The target is the bacillithiol system redox-active protein YtxJ from Flavobacteriaceae, or possibly one domain of it.

Target sequence: MGFFDQLFNVKPTQTDEASKASEFTWRTLDGLSQLDAVEKLSEEKLVVIFKHSVSCGISNMVWHQFQNEIDFNNDHIEMLYLDLLAHRDVSNEITQRFQVLHQSPQILVIKNGEVLHHASHSAIRLSNIKKFLPESDS

Starting nanobody (VHH), numbered sequentially along the chain: QVQLVESGGGLVRTGGSLRLSCAASGSTNRKLFFKWYRQAPGLQREWIATIRSSGTIRYASSVEGRFTGSRENEETVYLYLNNLEPEDTAVYYCEVLDLQSIELYWGQGTQVTVSS

Here is the predicted structure of the unmutated complex.
């Protein structure tokens, strides 16, 4: 009876607590004009751009693994998603503006208009992003 | 689309005070970052203050202690300019970053003139 017990006993327990822990929101990059806003936003928060290829198995695997690692909210960081196949112009401008050769999948970690870290493929790890977040007492 | 209206500028004597306001319209559900800038004649635009969507405020060192920001609500912020000096004469601008769309908007500016 484990399957039926699991189905009938699965309730949203502590929904308020789960909602609080999952307050994170991805933002979408789909236009060139947004990159000026990204640079300005990076003056206030850590900005991460995730460049994703929806037709690539490795890119999909890394994307899903990375999403599952996220355990924080948007207070100090903004996570931006780019479908690089749909928006090659934005992907190309990121390369030009930030001087990081294109890779897929790829993240760029940006603060004050500068790239603090970039990684591709299996090197994409949340731990390498979290070290740039402020170590607050809370 | 967010639209900005700045107001509150004017002519004031040295030592005087003004309250600037910036009102954004277009969506009440958006998280907006407000920044204040100023530009004196012949100089580059200078960042003055940032008012985050949370209400947390940062100031440039040049105005800290004299200028105070506040957030009325998600759409409206103020900048209180105290102990004004002639070198504070500038056009004051509001910039809004809409976090949902990741877009920037600028106001037209409001003139502040401080007479000696």
């Amino acid at each position: 009876m484990g399957f039926f017990d699991q189905l009938f006993n699965v309730k949203p327990t502590q929904t308020d607590e789960a909602s609080k822990a999952s307050e994170f929101t991805w933002r979408t990059l789909d236009g060139l004009s947004q990159l000026d806003a990204v640079e300005k936003l990076s003056e206030e928060k850590l900005v991460v751009i995730f460049k994703h290829s929806v037709s690539c198995g490795i890119s999909n695997m890394v994307w899903h693994q990375f999403q599952n690692e996220i355990d924080f909210n948007n207070d100090h960081i903004e996570m931006l998603y780019l479908d690089l196949l749909a928006h090659r112009d934005v992907s190309n401008e990121i390369t030009q503006r930030f001087q990081v050769l294109h890779q897929s999948p790829q993240i760029l970690v940006i603060k004050n208009g500068e790239v603090l870290h970039h990684a591709s493929h299996s090197a994409i790890r949340l731990s390498n992003i979290k070290k740039f977040l402020p170590e607050s007492d809370s | 689309q967010v639209q900005l209206v700045e107001s509150g500028g004017g002519l004031v004597r040295t030592g005087g005070s003004l309250r600037l306001s910036c009102a954004a319209s277009g969506s009440t559900n958006r998280k907006l970052f407000f920044k204040w800038y100023r530009q004196a004649p012949g100089l580059q635009r200078e960042w003055i203050a940032t008012i985050r969507s949370s209400g947390t405020i940062r100031y440039a060192s040049s105005v800290e202690g004299r200028f105070t920001g506040s957030r009325e609500n998600e759409e409206t912020v103020y900048l209180y300019l105290n102990n004004l000096e002639p070198e504070d004469t500038a056009v004051y601008y509001c910039e809004v970053l809409d976090l949902q769309s990741i877009e920037l908007y600028w106001g037209q500016g409001t003139q502040v003139t401080v007479s000696s």

All structures and outcomes here are computed rather than measured, and real binding may differ.

## Trial 1: Ile102 to Trp

Changing Ile102 to Trp in CDR3 of the starting design, the initial reference, makes predicted affinity fall sharply. Ile102 rests against the target's Arg27 and the helical residues Gln34 and Ala37. With Trp, the model cannot place the binder reliably, so the new contacts are unknown. The rigid indole is plausibly too large for this site, and Ile102 stays.

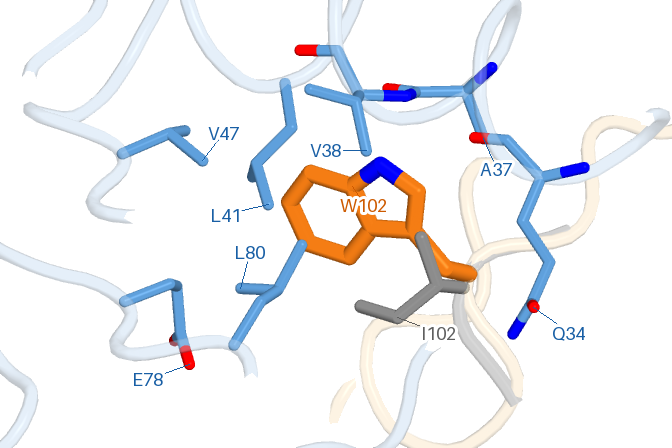
Ile102 to Trp laid onto the reference pose, with the old side chain gray, the new one orange, and target residues including Gln34, Ala37 and Leu41 blue. Here and below, any dashes link polar atoms that lie close in one sampled model; the description keeps to bonds found in a majority of the models.

## Trial 2: Leu99 to Arg

Predicted affinity falls when Leu99 in CDR3 becomes Arg. The backbone hydrogen bond to the target's Arg27 survives, but the hydrophobic contact with Leu41 gives way to contact with Lys45 and a salt bridge to Glu78. The new positive charge also lies near Arg27 and Lys45. Repulsion and lost packing may outweigh the salt bridge and the contacts gained by the binder's Phe33 and Ile102. The change is discarded.

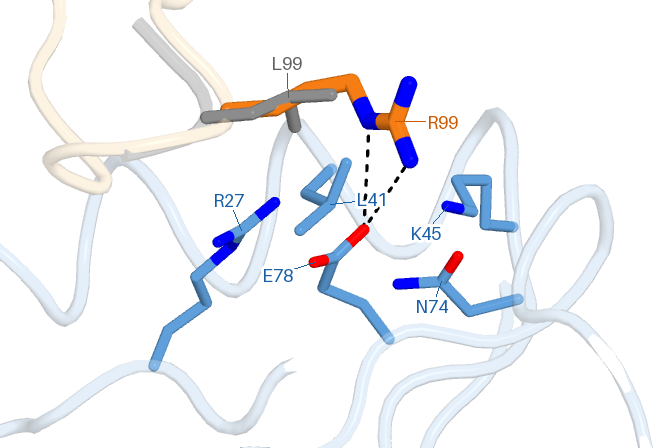
Leu99 to Arg, shown with target residues Arg27, Leu41, Lys45 and Glu78.

## Trial 3: Leu104 to Gln

Replacing Leu104 with Gln, also in CDR3, brings a large fall in predicted affinity. Leucine lies along the target helix at Asp36, Ala37 and Lys40, whereas the variant has no dependable modelled position. Alanine and the hydrocarbon stem of lysine offer a nonpolar surface, which probably suits a polar amide poorly. The reference keeps Leu104.

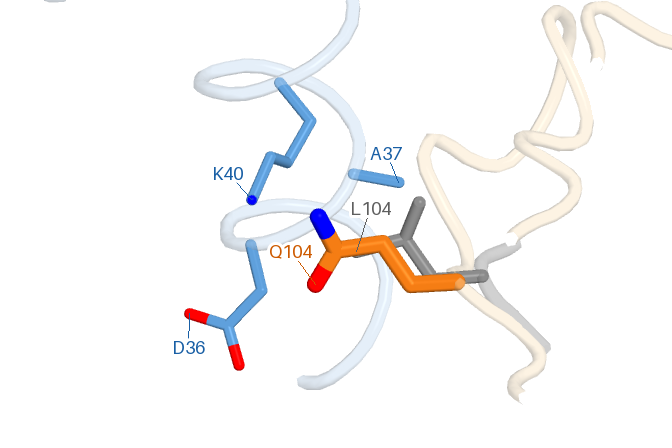
Leu104 to Gln laid onto the reference pose, beside target residues Asp36, Ala37 and Lys40.

## Trial 4: Glu103 to Thr

With Glu103 in CDR3 changed to Thr, predicted affinity is essentially unchanged. Glutamate hydrogen bonds to the target's Ser33, while the shorter threonine only grazes Ala37. Elsewhere in the binder, Ile102 gains contact with the target's Leu80, and Leu99 loses its backbone bond to Arg27. The Ser33 bond appears dispensable, but the change offers no advantage and is not kept.

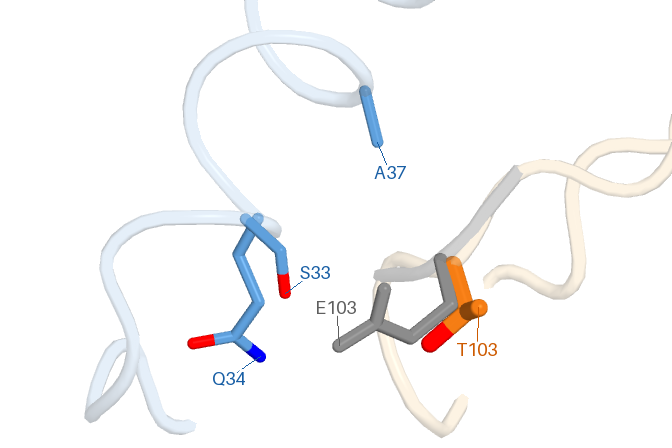
Glu103 to Thr, with the target's Ser33, Gln34 and Ala37.

## Trial 5: Lys31 to Glu

The change of Lys31 to Glu in CDR1 raises predicted affinity. Lysine makes no persistent contact with the target, but glutamate forms a salt bridge with Arg27 on a target strand. Reversing the charge thus gives an unengaged position a complementary partner, which likely explains the gain even though the binder's Leu99 loses its backbone bond to the same arginine. This variant becomes the reference.

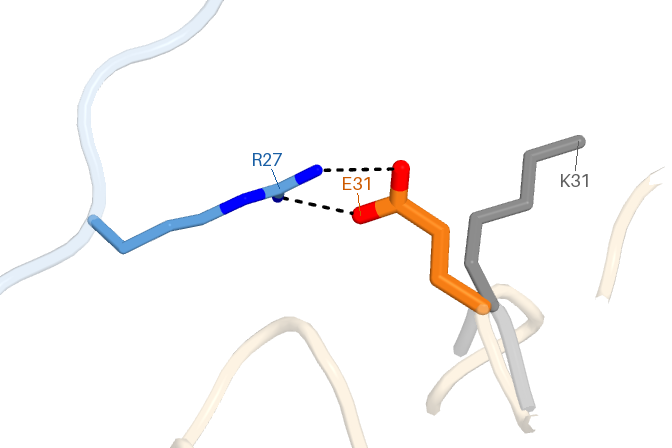
Lys31 to Glu, shown with the target's Arg27.

## Trial 6: Leu99 to Tyr

When Leu99 in CDR3 is changed to Tyr, predicted affinity falls steeply. Tyrosine retains the contact with the target's Leu41 and also reaches Lys45, so the contacts alone do not explain the loss. Taken with the arginine variant, the result suggests that a compact aliphatic side chain fits here better than a longer or bulkier one. Leu99 is retained.

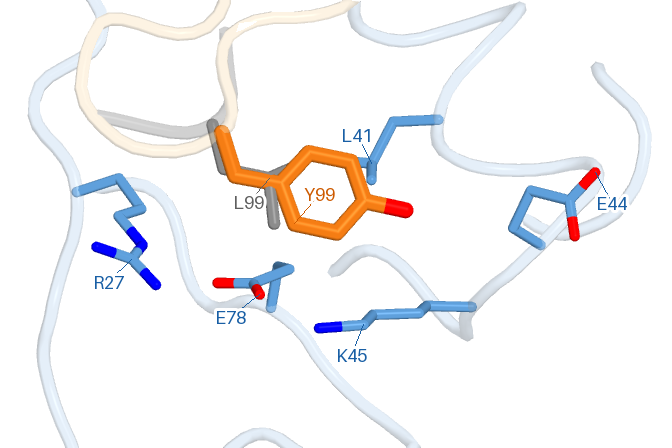
Leu99 to Tyr among target residues Arg27, Leu41, Glu44, Lys45 and Glu78.

## Trial 7: Phe33 to Trp

Substituting Trp for Phe33 in CDR1 lowers predicted affinity. Phenylalanine lies against the target's Glu44 and Lys45, where the helix gives way to a loop. Tryptophan touches both and adds Leu41, yet the wider contact does not help. Its larger ring system may sit less comfortably here, although the contacts show no specific defect. The reference is unchanged.

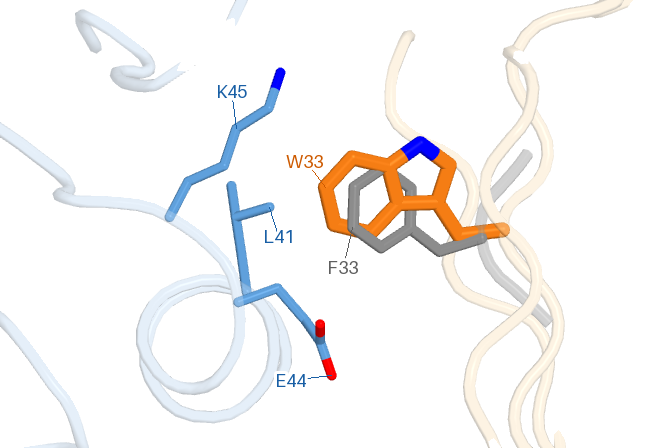
Phe33 to Trp, next to the target's Leu41, Glu44 and Lys45.

## Trial 8: Leu104 to Val

Shortening Leu104 to Val in CDR3 leaves predicted affinity about level. Valine keeps the contact with the target's Ala37 but no longer reaches Asp36 or Lys40. Since glutamine fares so much worse, an aliphatic group against Ala37 seems to matter more than the full reach of leucine. With nothing gained, the reference keeps Leu104.

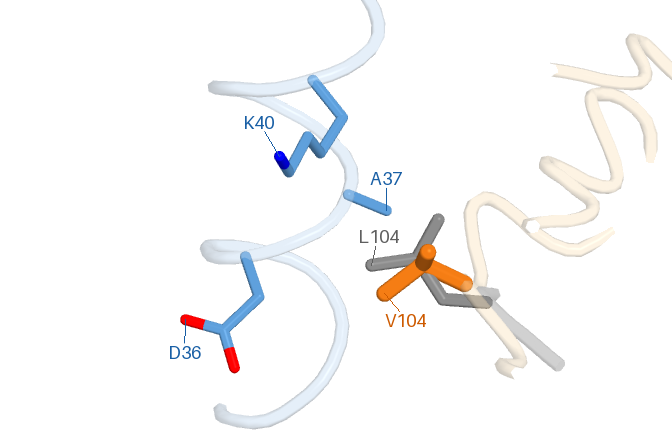
Leu104 to Val, with target residues Asp36, Ala37 and Lys40.

## Trial 9: Phe33 to Tyr

Predicted affinity rises on changing Phe33 to Tyr in CDR1. The ring still lies against the target's Glu44 and Lys45, and the residue now also hydrogen bonds to Lys45. Adding a hydroxyl probably supplies a polar interaction without disturbing the fit of the ring. The binder's Glu95 gains packing against the target's Lys40, while Glu103 loses its bond to Ser33. Tyr33 joins Glu31 in the reference.

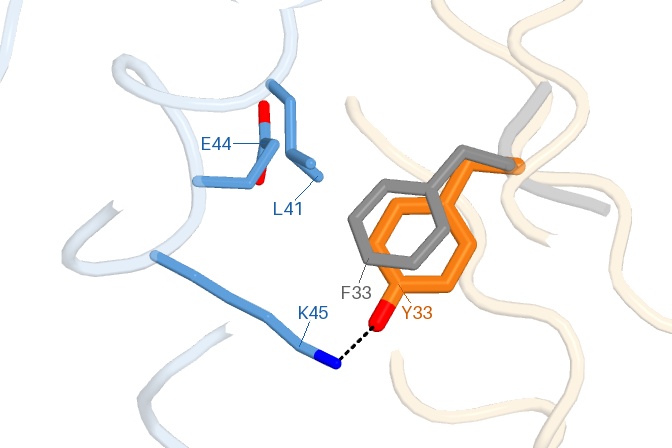
Phe33 to Tyr, shown with target residues Leu41, Glu44 and Lys45.

## Trial 10: Ile102 to Gly

Reducing Ile102 to Gly in CDR3 causes a large fall in predicted affinity. In the current reference, isoleucine contacts the target's Arg27 and Gln34. With glycine, no trustworthy arrangement of the complex emerges. Removing the side chain would eliminate that packing and could loosen the loop, so the site appears sensitive to too little bulk as well as too much. The change is rejected.

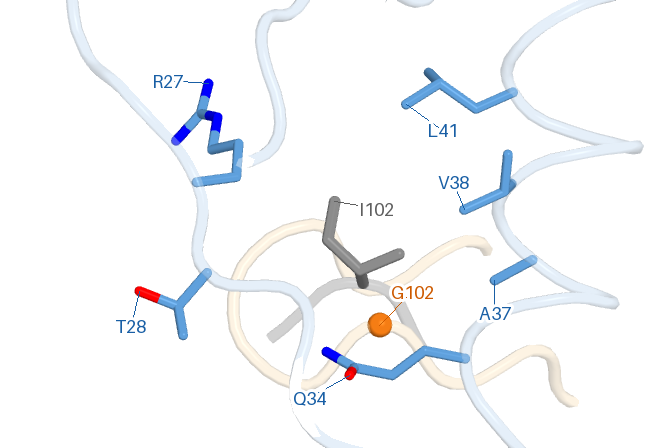
Ile102 to Gly laid onto the reference pose, near target residues including Arg27, Gln34 and Ala37.

## Trial 11: Lys35 to Arg

Exchanging Lys35 for Arg in CDR1 produces a rise in predicted affinity. Both residues form salt bridges with the target's Glu43 and Glu44 and lie against Glu44. Arginine gives up a hydrogen bond to the backbone of the target's Lys40 and brings its charge near that lysine, while the binder's Leu97 gains contact with Lys40. The broad guanidinium group may engage the glutamates better, but the contacts do not settle the cause. Arg35 is carried forward with Glu31 and Tyr33.

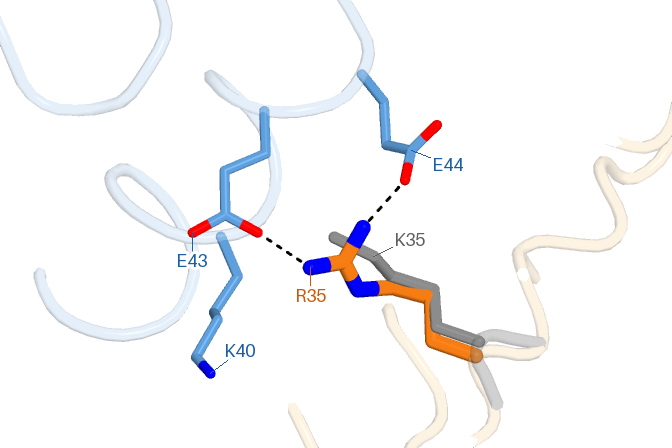
Lys35 to Arg, with the target's Lys40, Glu43 and Glu44.

## Trial 12: Ile102 to Met

Changing Ile102 to Met in CDR3 has no appreciable effect on predicted affinity. Methionine keeps the contacts with the target's Arg27 and Gln34 and trades Leu80 for Ala37, Val38 and Leu41. The backbone bond from the binder's Leu99 to Arg27, present again in the reference, is lost. A flexible hydrophobic chain of moderate size can apparently fill this site where Trp and Gly cannot. Ile102 nevertheless stays.

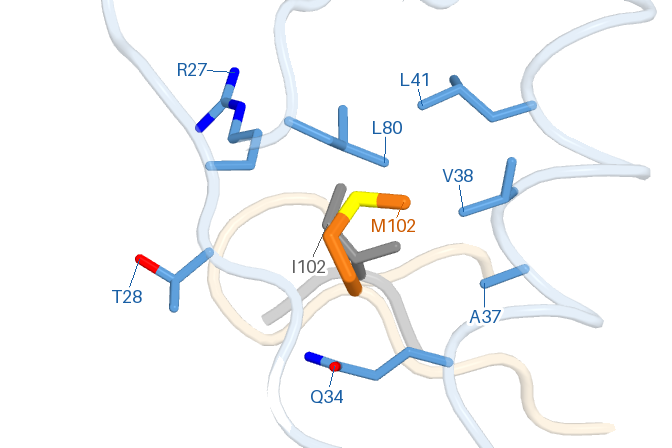
Ile102 to Met among target residues including Arg27, Gln34, Ala37, Val38, Leu41 and Leu80.

## Trial 13: Tyr33 to Gln

Predicted affinity falls with Tyr33 in CDR1 changed to Gln. Glutamine still touches the target's Glu44 but loses both the packing and the hydrogen bond with Lys45. Nearby, the binder's Arg35 loses packing against Glu44, and Arg52 swaps its bond to the Glu44 backbone for a salt bridge and no longer sits near the charge of Lys45. Polarity alone seems unable to replace a suitably sized ring, and Tyr33 remains.

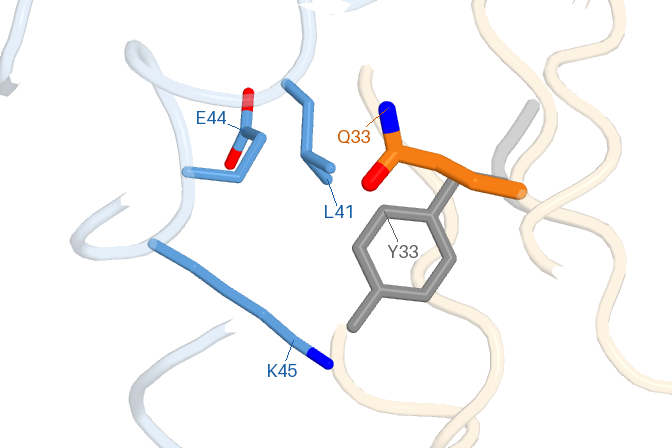
Tyr33 to Gln, beside target residues Leu41, Glu44 and Lys45.

## Trial 14: Thr50 to Asn

The change of Thr50 to Asn in CDR2 sends predicted affinity sharply down. Both residues touch the target's Glu44 and hydrogen bond to it, so the local contacts do not account for the fall. In CDR3, Leu97 loses contact with the target's Lys40 and Leu99 loses its backbone bond to Arg27. Threonine's branched shape may help hold the binder in position. The reference keeps Thr50.

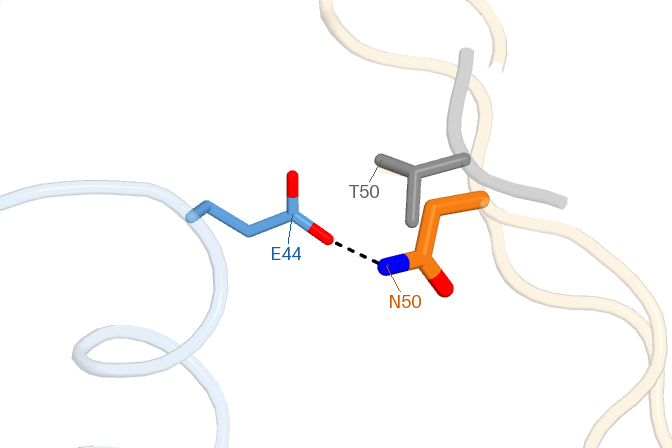
Thr50 to Asn, shown with the target's Glu44.

## Trial 15: Thr50 to Arg

Placing Arg instead of Thr50 in CDR2 makes predicted affinity fall. Salt bridges to the target's Glu43 and Glu44 replace threonine's hydrogen bond and close contact with Glu44. The binder's Arg35 shifts its packing from Glu44 to Lys40, Arg52 loses its bond to the Glu44 backbone, and both Glu31 and Leu99 approach the target's Glu78, pairing like charges in the case of Glu31. A long side chain may unsettle an acidic patch already served by other arginines. The change is not adopted.

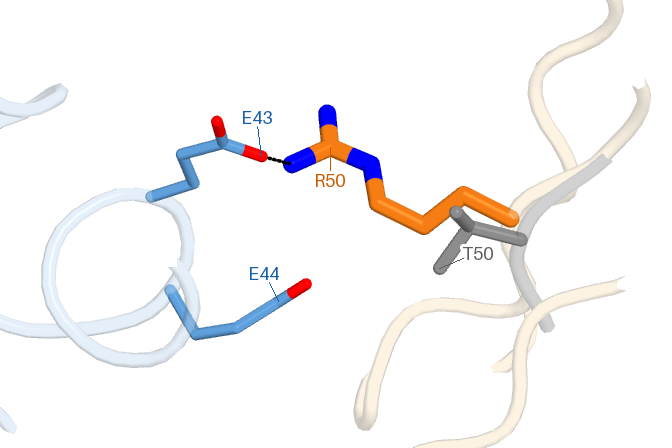
Thr50 to Arg, with the old binder laid onto the new pose beside the target's Glu43 and Glu44.

## Trial 16: Leu104 to Tyr

With Leu104 in CDR3 replaced by Tyr, predicted affinity falls a long way. Leucine covers the target's Asp36, Ala37 and Lys40, but the placement of the tyrosine variant is too uncertain to assign contacts. Given that Val is tolerated and Gln is not, the ring may be too bulky, or its tip too polar, for this face of the helix. Leu104 is kept.

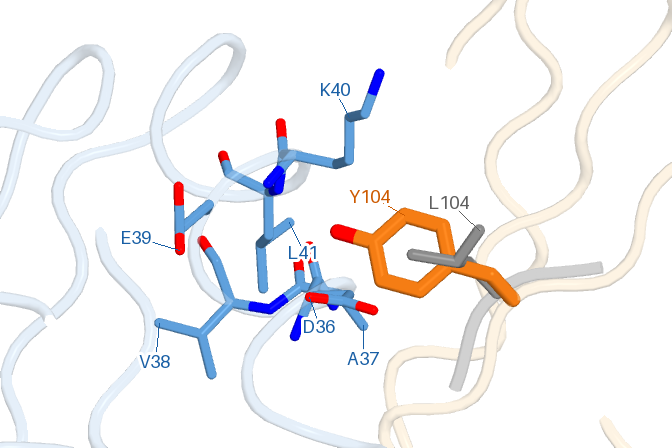
Leu104 to Tyr laid onto the reference pose, with target residues Asp36 through Leu41.

## Final design and target preferences

The best design is the reference from trial 11, which combines Lys31 to Glu, Phe33 to Tyr and Lys35 to Arg, all in CDR1. Its predicted affinity is far above that of the start, and its interface is modelled with confidence.

Final sequence: QVQLVESGGGLVRTGGSLRLSCAASGSTNRELYFRWYRQAPGLQREWIATIRSSGTIRYASSVEGRFTGSRENEETVYLYLNNLEPEDTAVYYCEVLDLQSIELYWGQGTQVTVSS

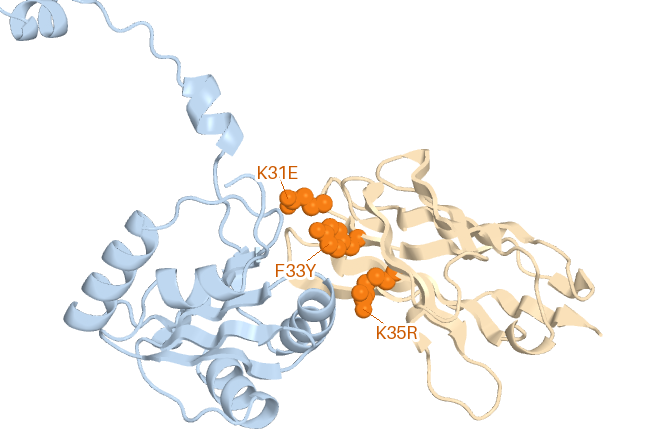
The final complex, with the target pale blue, the binder pale orange and the side chains that differ from the start as orange spheres.

The predictions favor moderately sized aliphatic residues in CDR3, facing the target helix around Ala37 and Leu41. This means Leu at binder position 99, Ile or Met at 102, and Leu or Val at 104. Leu97 also covers this surface but is not varied, and Glu103 appears replaceable.

Around that patch, they favor matched charges and hydrogen bonds. Glu31 pairs with the target's Arg27, Tyr33 engages Lys45, Arg35 meets Glu43 and Glu44, and the compact Thr50 bonds to Glu44. Among untested binder positions, Tyr37 and Glu95 hold the target's Lys40, Arg52 and Arg58 bond to Glu44, and the Ser101 backbone bonds to Gln34.

The predictions disfavor large aromatics at binder positions 99, 102 and 104, as well as Arg at 99, Gly at 102, Gln at 104, Trp or Gln at 33, and Asn or Arg at 50. Extra contacts or salt bridges do not by themselves raise predicted affinity, and they seem to help most when the existing fit is preserved.